Researcher: The binder covers a patch of strands, loops and helix, rich in lysine and arginine, on a pyridoxamine 5-phosphate oxidase-related FMN-binding protein from Bacillota.

The target is: MELKEYFASVKGTGILSTADDKGVVNAAVYASPHCLEDGLVAFIMRPRKTHENIILNPSACFLFIEAGKMEGKRIYLTKVKEEKNSELLFSLRRHCKQDESERKEDLYLVFFKVDKVRNLVGDQEV

The starting minibinder is: GYLSKDARLVWESKDGEISAYLDKGRVAIRIKNARSPYALQAMQDLGLFLEEKYGVSYNSVMLVFQDALEEDAEDEVYRVR

Co-folded model of the target and the binder:
């Protein structure tokens, strides 16, 4: 099953892991990636630790645990580009705070190529 | 953020910290405390509920949760769609 179909139908909990240029790691709760054309996946990020890390080190791992069972995926990623406050970003986000006209801090749509997909448990590549 | 007087509660978590409303023809999610001990479970349950009943994508609800955690939000209302 391709990742686009998988994340469209499979519910679960995601954690995005990143590291800075010294290898200091971070992990944060993230919604499933947006699967785009050309096999790219994208995450929406605020200017916090995850985004700070990905600026310094393009490598990431998305750990996904399916709801109700110990199955899922580990998805290894490399950043290829980003967009700041883009039209595409806001079309994917689909929500806002109470006051839609209120200015907010910058948001980043960060695009990744998928290097490898492994099952949640074990060493098998998918 | 504020709900209108006519907002109708359509879902509430066990501890009352997360709730959803139909307000002015849109789904609104109120998160009083994103770091409550039941928040993850509640947001997952809410995502399933809103997808089934109102066609709001599950991932959109998880994006709201991601936002609330990253902003360290206290008692915020998020309008979806």
């Amino acid at each position: 099953m391709e990742l686009k179909e998988y994340f469209a139908s499979v519910k679960g909990t995601g954690i995005l892991s990143t590291a800075d240029d010294k290898g200091v790691v971070n992990a944060a709760v993230y919604a499933s990636p947006h699967c785009l054309e050309d096999g790219l996946v994208a995450f929406i990020m605020r200017p916090r630790k995850t985004h700070e890390n990905i600026i310094l080190n393009p490598s990431a791992c998305f750990l996904f645990i399916e709801a109700g069972k110990m199955e899922g995926k580990r998805i290894y990623l490399t950043k290829v580009k980003e967009e700041k406050n883009s039209e595409l970003l806001f079309s994917l986000r689909r929500h806002c705070k109470q006051d839609e006209s209120e200015r907010k801090e910058d948001l980043y749509l960060v695009f990744f190529k998928v290097d490898k997909v492994r099952n949640l448990v074990g060493d098998q590549e998918v | 953020g504020y709900l209108s007087k006519d907002a109708r509660l359509v879902w509430e978590s066990k501890d009352g910290e997360i709730s959803a409303y139909l307000d002015k023809g849109r789904v609104a999610i109120r998160i009083k405390n994103a770091r409550s001990p039941y928040a993850l479970q509640a947001m997952q349950d809410l995502g399933l509920f809103l997808e089934e009943k109102y066609g709001v994508s599950y991932n959109s609800v998880m994006l709201v949760f991601q936002d609330a955690l990253e902003e360290d939000a206290e008692d915020e209302v998020y309008r979806v769609r």

Modeller: All structures and binding effects here are computed predictions, not measurements. Each variant is compared with its parent, the best design so far.

Researcher: Does Asp67His with Val77Ile and Arg81Asp favour binding or disfavour it?

Modeller: Neither, the prediction suggests, so the parent stays. In binder helix 2, histidine trades Asp67's salt bridges with target Arg46 and Arg93 for packing and a backbone hydrogen bond with Arg46. Binder positions 77 and 81 keep their backbone bonds, and new packing elsewhere may compensate.

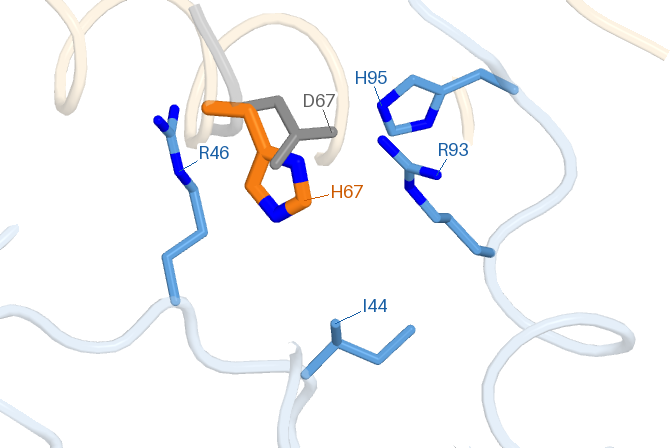
Asp67His, old side chain gray and new orange, with target Arg46, Arg93 and His95 in blue. Dashes in these pictures mark polar contacts in a single prediction; the text counts only contacts that most of the models share.

Researcher: Is the Gln44Ser, Val64Leu, Glu70Lys variant a tighter or a looser binder than the parent?

Modeller: Far looser, as modelled, with no reliable pose. The parent's Gln44 hydrogen-bonds to target Thr13, Val64 rests against His95, and Glu70 bonds to Tyr30. A lysine near target Arg48 may be repelled, but its effect isn't isolated.

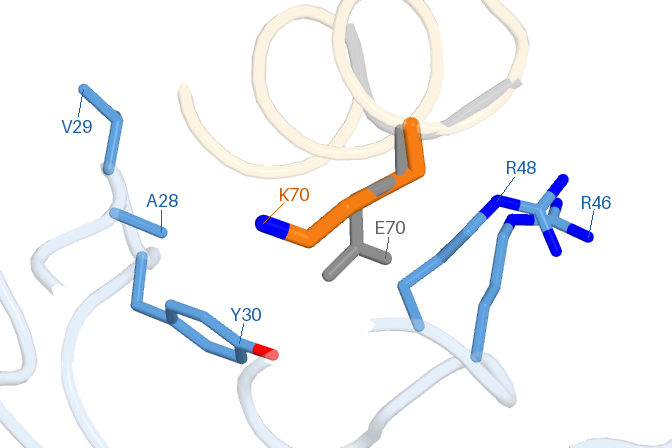
Glu70Lys with target Tyr30, Arg46 and Arg48.

Researcher: Should I expect Tyr2Gln, Tyr58Gln and Phe65Trp to boost binding?

Modeller: No, expect a steep decline and an uncertain placement. In the parent's helix 2, Tyr58 lies against target Lys11 and bonds to Gly12's backbone, while Phe65 meets target Val29. Losing one ring and enlarging the other may spoil that fit.

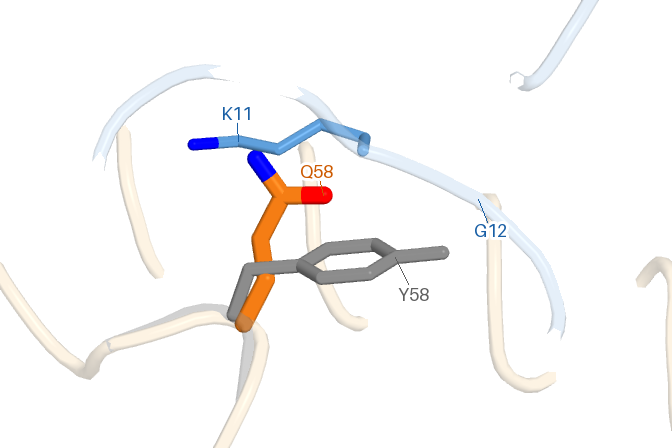
Tyr58Gln, overlaid on the parent's pose, with target Lys11 and Gly12.

Researcher: Do Asn59Trp, Met62Leu and Glu76Tyr favour binding or disfavour it?

Modeller: They strongly disfavour it in the prediction, leaving no dependable complex. The parent's Asn59 bonds to the backbone of target Ser32, with Met62 against target Ala31 and Glu76 against Lys97. Tryptophan may be too bulky for asparagine's place.

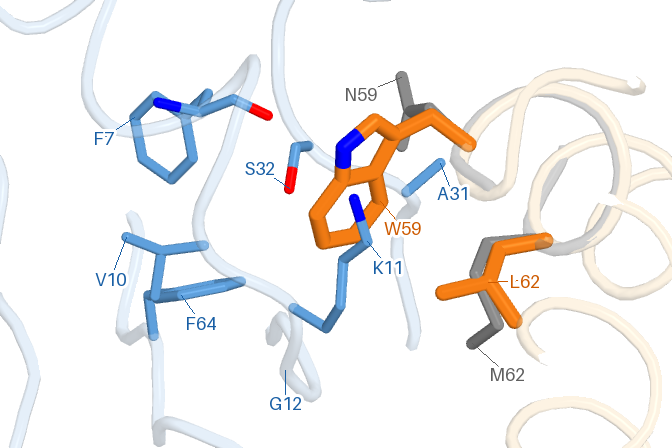
Asn59Trp and Met62Leu, overlaid on the parent's pose, with target Phe7, Ala31 and Ser32.

Researcher: Is the Leu63Ser, Val64Asn variant tighter or looser?

Modeller: Looser, by prediction. Binder position 63 leaves target Ala31 and hydrogen-bonds to Arg94, while Asn64 only grazes target His95, where valine packs. The new bond may not repay the lost nonpolar contact.

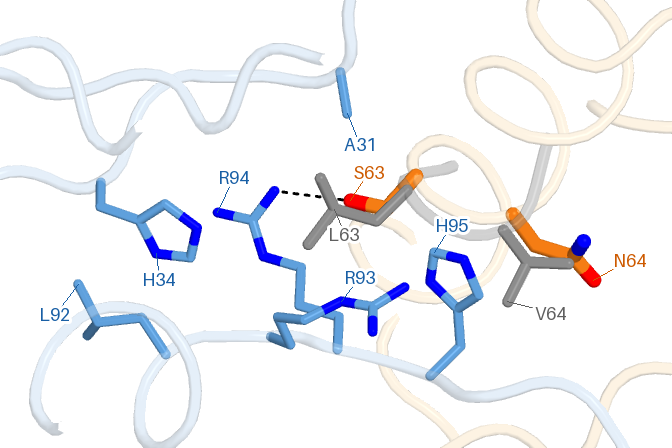
Leu63Ser and Val64Asn with target Ala31, Arg94 and His95.

Researcher: Should I expect a boost from Tyr2Lys, Leu63Glu and Val77Ile?

Modeller: Yes, a boost is predicted, and this becomes the parent. Binder Glu63 exchanges leucine's contact with target Ala31 for packing and hydrogen bonds with Arg94 and His95, suggesting that this loop suits a polar partner. Binder Lys2 keeps a backbone bond to target Gln98, whereas Ile77 loses its own.

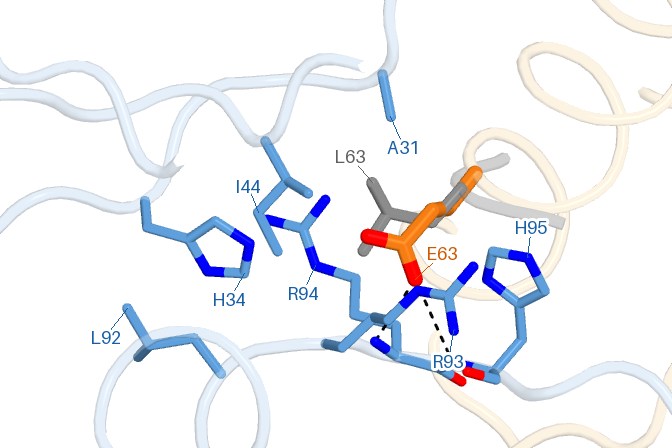
Leu63Glu with target Ala31, Arg94 and His95.

Researcher: Does Glu63Ser with Ile77Val favour binding or disfavour it?

Modeller: It favours it, as computed, and both carry forward. Binder Ser63 still meets target Arg94 and bonds to His95, while the restored Val77 makes only glancing contact. Binder Glu70 and Glu71 gain salt bridges to target Arg46, though Asp67 loses its bridge to Arg93. Serine's showing here suggests that Val64Asn is the liability in the earlier pair.

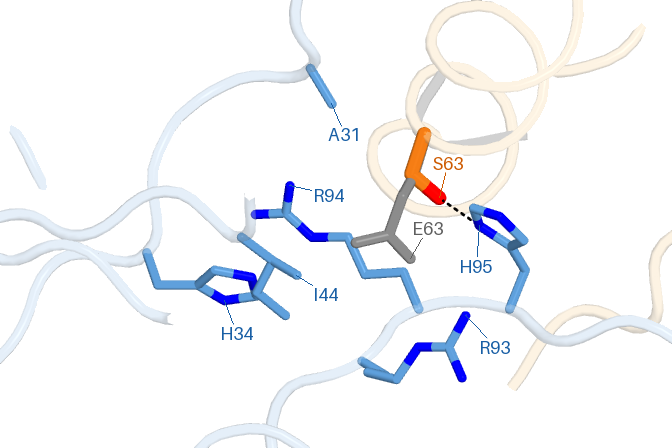
Glu63Ser with target Arg93, Arg94 and His95.

Researcher: Relative to this parent, is the Glu51Asn, Phe65Ile variant tighter or looser?

Modeller: Looser, as modelled. In binder helix 1, neutral Asn51 keeps a hydrogen bond to target Lys11 but cannot form glutamate's salt bridge. The smaller Ile65 scarcely reaches target Val29, which phenylalanine covers. Either loss could matter.

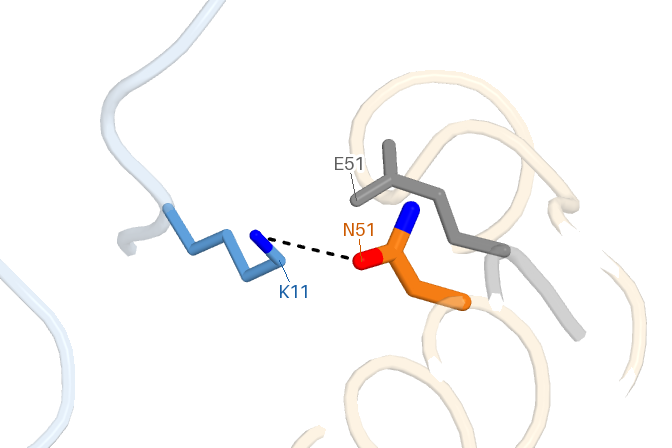
Glu51Asn with target Lys11.

Researcher: Should Met62Ile and Glu71Arg boost binding?

Modeller: No, expect a decline. Binder Glu71 pairs with target Arg46 and Lys97; arginine instead puts a positive charge beside Arg46, probably repelling it. Binder Ile62 keeps target Ala31 but lacks methionine's reach to Thr13.

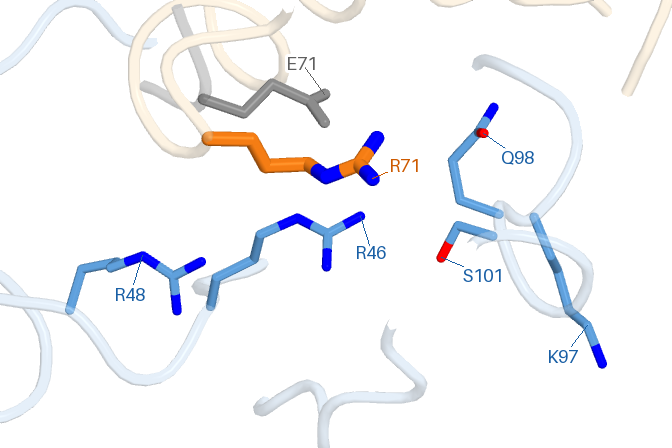
Glu71Arg with target Arg46, Arg48 and Lys97.

Researcher: Do Asn59Trp, Ser63Leu and Arg79Tyr favour binding or disfavour it?

Modeller: They are predicted to disfavour it heavily, with no trustworthy pose. The parent's Asn59, Ser63 and Arg79 hydrogen-bond to target Phe7's backbone, His95 and Gln98, respectively. Both Asn59Trp variants fare badly, which casts suspicion on its bulk without isolating it.

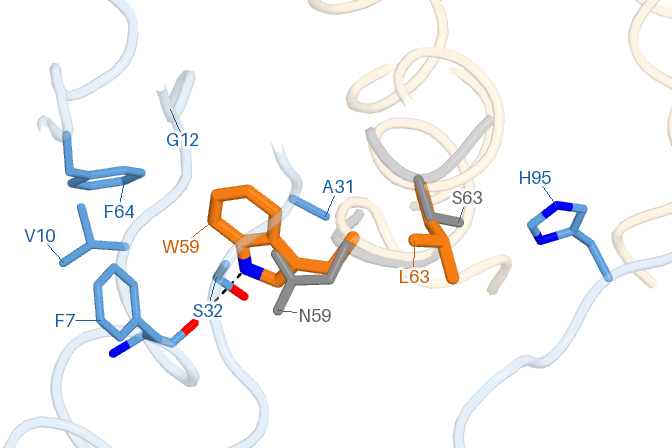
Asn59Trp and Ser63Leu with target Phe7, Ala31 and His95.

Researcher: Is the Glu71Tyr, Tyr78Thr, Arg81Glu variant tighter or looser?

Modeller: Looser, in the prediction. Binder Tyr71 hydrogen-bonds to target Arg46 and Glu105, perhaps a poor exchange for glutamate's salt bridges. In binder strand 4, Thr78 loses target Lys97, and terminal Glu81 gives up arginine's bonds to the target backbone around Arg94.

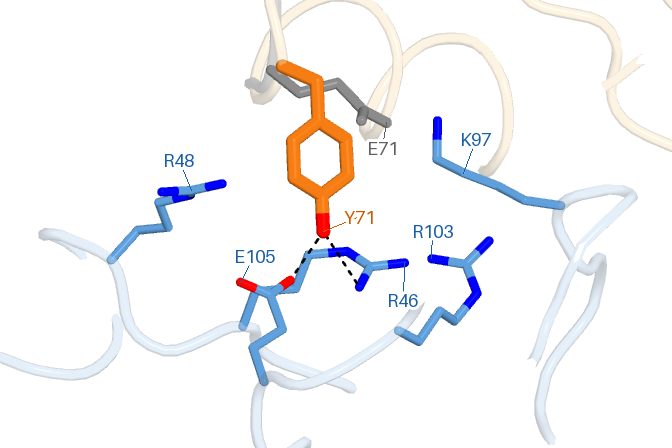
Glu71Tyr with target Arg46, Lys97 and Glu105.

Researcher: Should I expect Leu3Ile, Leu40Lys and Tyr58Leu to boost binding?

Modeller: No, expect a large drop, with the placement unresolved. The parent's Leu3 has no lasting contact, but Leu40 sits against target Thr13, where a charge may fit poorly. Leucine at binder position 58 also lacks the ring and hydroxyl that tyrosine offers target Lys11 and Gly12.

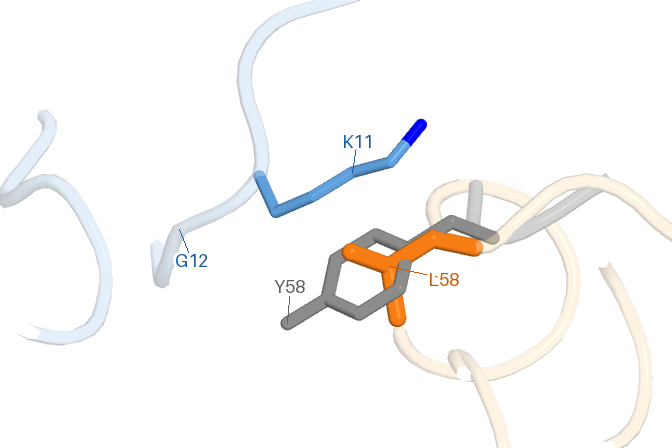
Tyr58Leu, overlaid on the parent's pose, with target Lys11 and Gly12.

Researcher: Do Gly1His, Tyr58Glu and Arg81Gln favour binding or disfavour it?

Modeller: They sharply disfavour it, as computed, and no convincing complex emerges. The parent's Gly1 hardly meets the target, whereas Arg81 bonds to the backbone of target Phe90, Arg93 and Arg94. Binder Tyr58 again looks important: even an acid near target Lys11 seems no substitute.

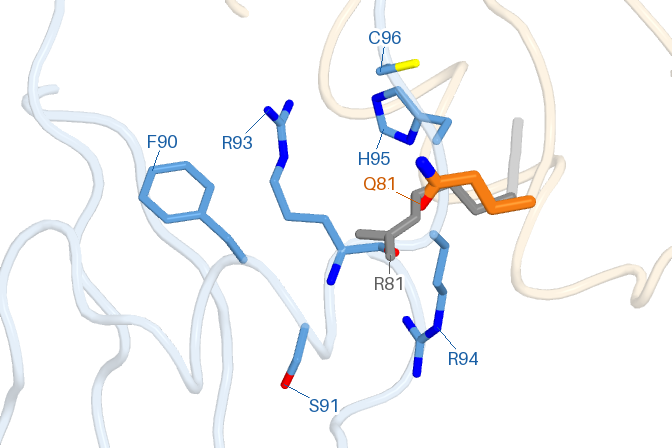
Arg81Gln with target Phe90, Arg93 and Arg94.

Researcher: Is the Ser60Thr, Glu76Ile, Val80Ile variant tighter or looser?

Modeller: Looser, by prediction. Binder Ile76 touches target Lys97 but forfeits glutamate's salt bridge, a plausible cause. Binder Thr60 and Ile80 make much the same contacts as before, although Asn59 shifts from target Phe7 and Arg94 to Ser32.

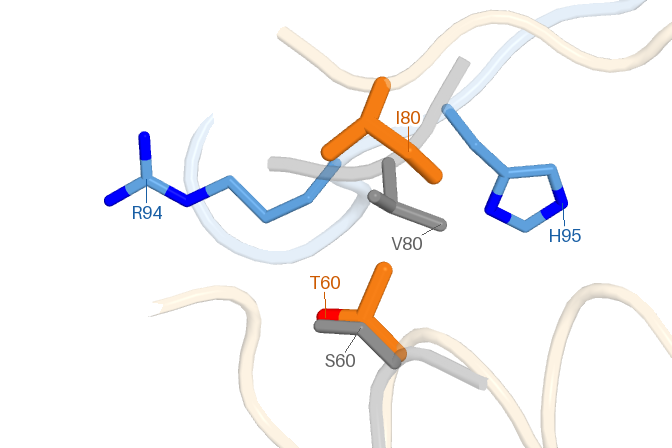
Ser60Thr and Val80Ile with target Arg94 and His95.

Researcher: Should Leu3Tyr and Asp67Trp boost binding?

Modeller: No, expect little change, so the parent stays. Binder Trp67 loses aspartate's hydrogen bond to target His95 but spreads across Arg46, His95 and Leu107, which may balance it. Binder position 3 still makes no consistent contact.

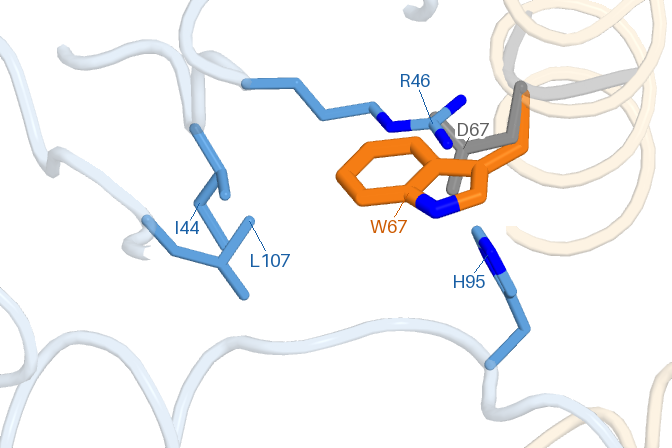
Asp67Trp with target Arg46, His95 and Leu107.

Researcher: Do Leu48Phe, Glu51Asp and Tyr54Arg favour binding or disfavour it?

Modeller: They favour it, as modelled, making this the parent. In binder helix 1, Phe48 keeps target Lys11 and also reaches target Ala67. The shorter Asp51 retains the salt bridge with Lys11 and now packs against it. Binder Arg54 has no stable contact, so added packing is the likelier explanation, though no mutation is isolated.

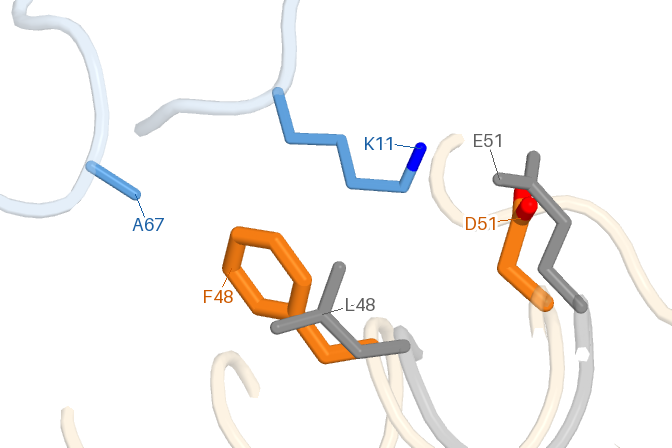
Leu48Phe and Glu51Asp with target Lys11 and Ala67.

Researcher: Is the Gln66Tyr, Tyr78Arg, Val80Ile variant tighter or looser?

Modeller: Far looser in the prediction, without a credible pose. The parent's Gln66 bonds to the backbone of target Ala31 and Ile44, an arrangement tyrosine probably cannot copy. Arginine at binder position 78 would also replace a ring lying against target His95 and Lys97 with a potentially repulsive charge.

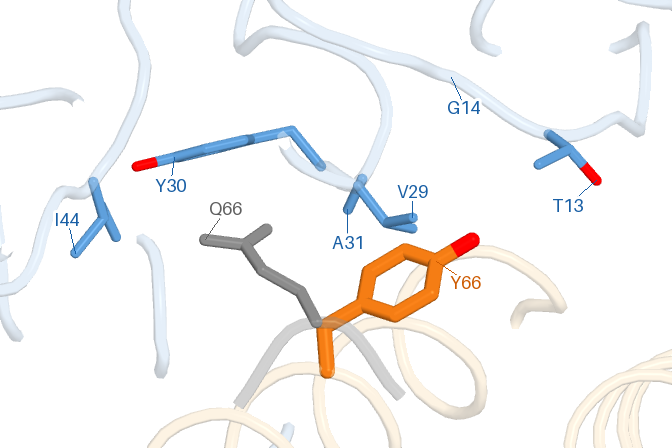
Gln66Tyr with target Val29, Tyr30, Ala31 and Ile44.

Researcher: Which design is best overall?

Modeller: The one carrying Tyr2Lys, Leu48Phe, Glu51Asp, Tyr54Arg and Leu63Ser. It is predicted to bind far better than the start, with a confidently modelled interface.

Its sequence is: GKLSKDARLVWESKDGEISAYLDKGRVAIRIKNARSPYALQAMQDLGFFLDEKRGVSYNSVMSVFQDALEEDAEDEVYRVR

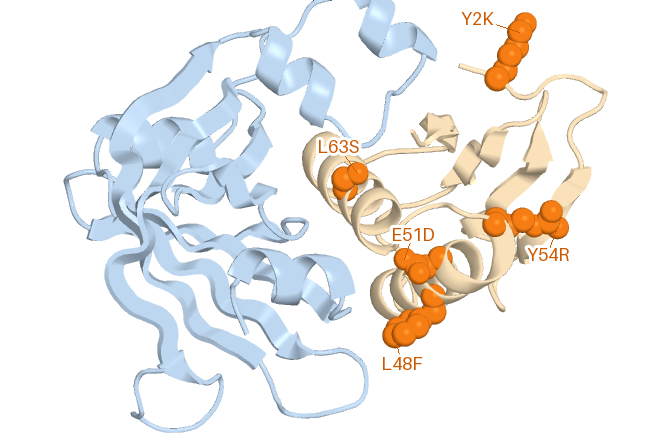
The final complex, target pale blue and binder pale orange, with side chains that differ from the start as orange spheres.

Researcher: What does this target want from a binder?

Modeller: The predictions favour an interface centred on binder helix 2, although grouped mutations make each preference an inference. Binder Tyr58, Asn59 and Gln66 supply hydrogen bonds to the target's backbone, and Met62, Val64 and Phe65 supply nonpolar packing. A small polar residue at binder position 63 suits target Arg94 and His95.

They also favour acids at binder positions 51, 71 and 76, facing target Lys11, Arg46 and Lys97, along with aromatic rings at binder positions 48 and 78 and arginine at 81. Binder position 67 appears tolerant. They argue against replacing the binder's Tyr58, putting bulky rings at 59 or 66, removing those acids, or adding positive charge at 70, 71 or 78, where the target is already positive.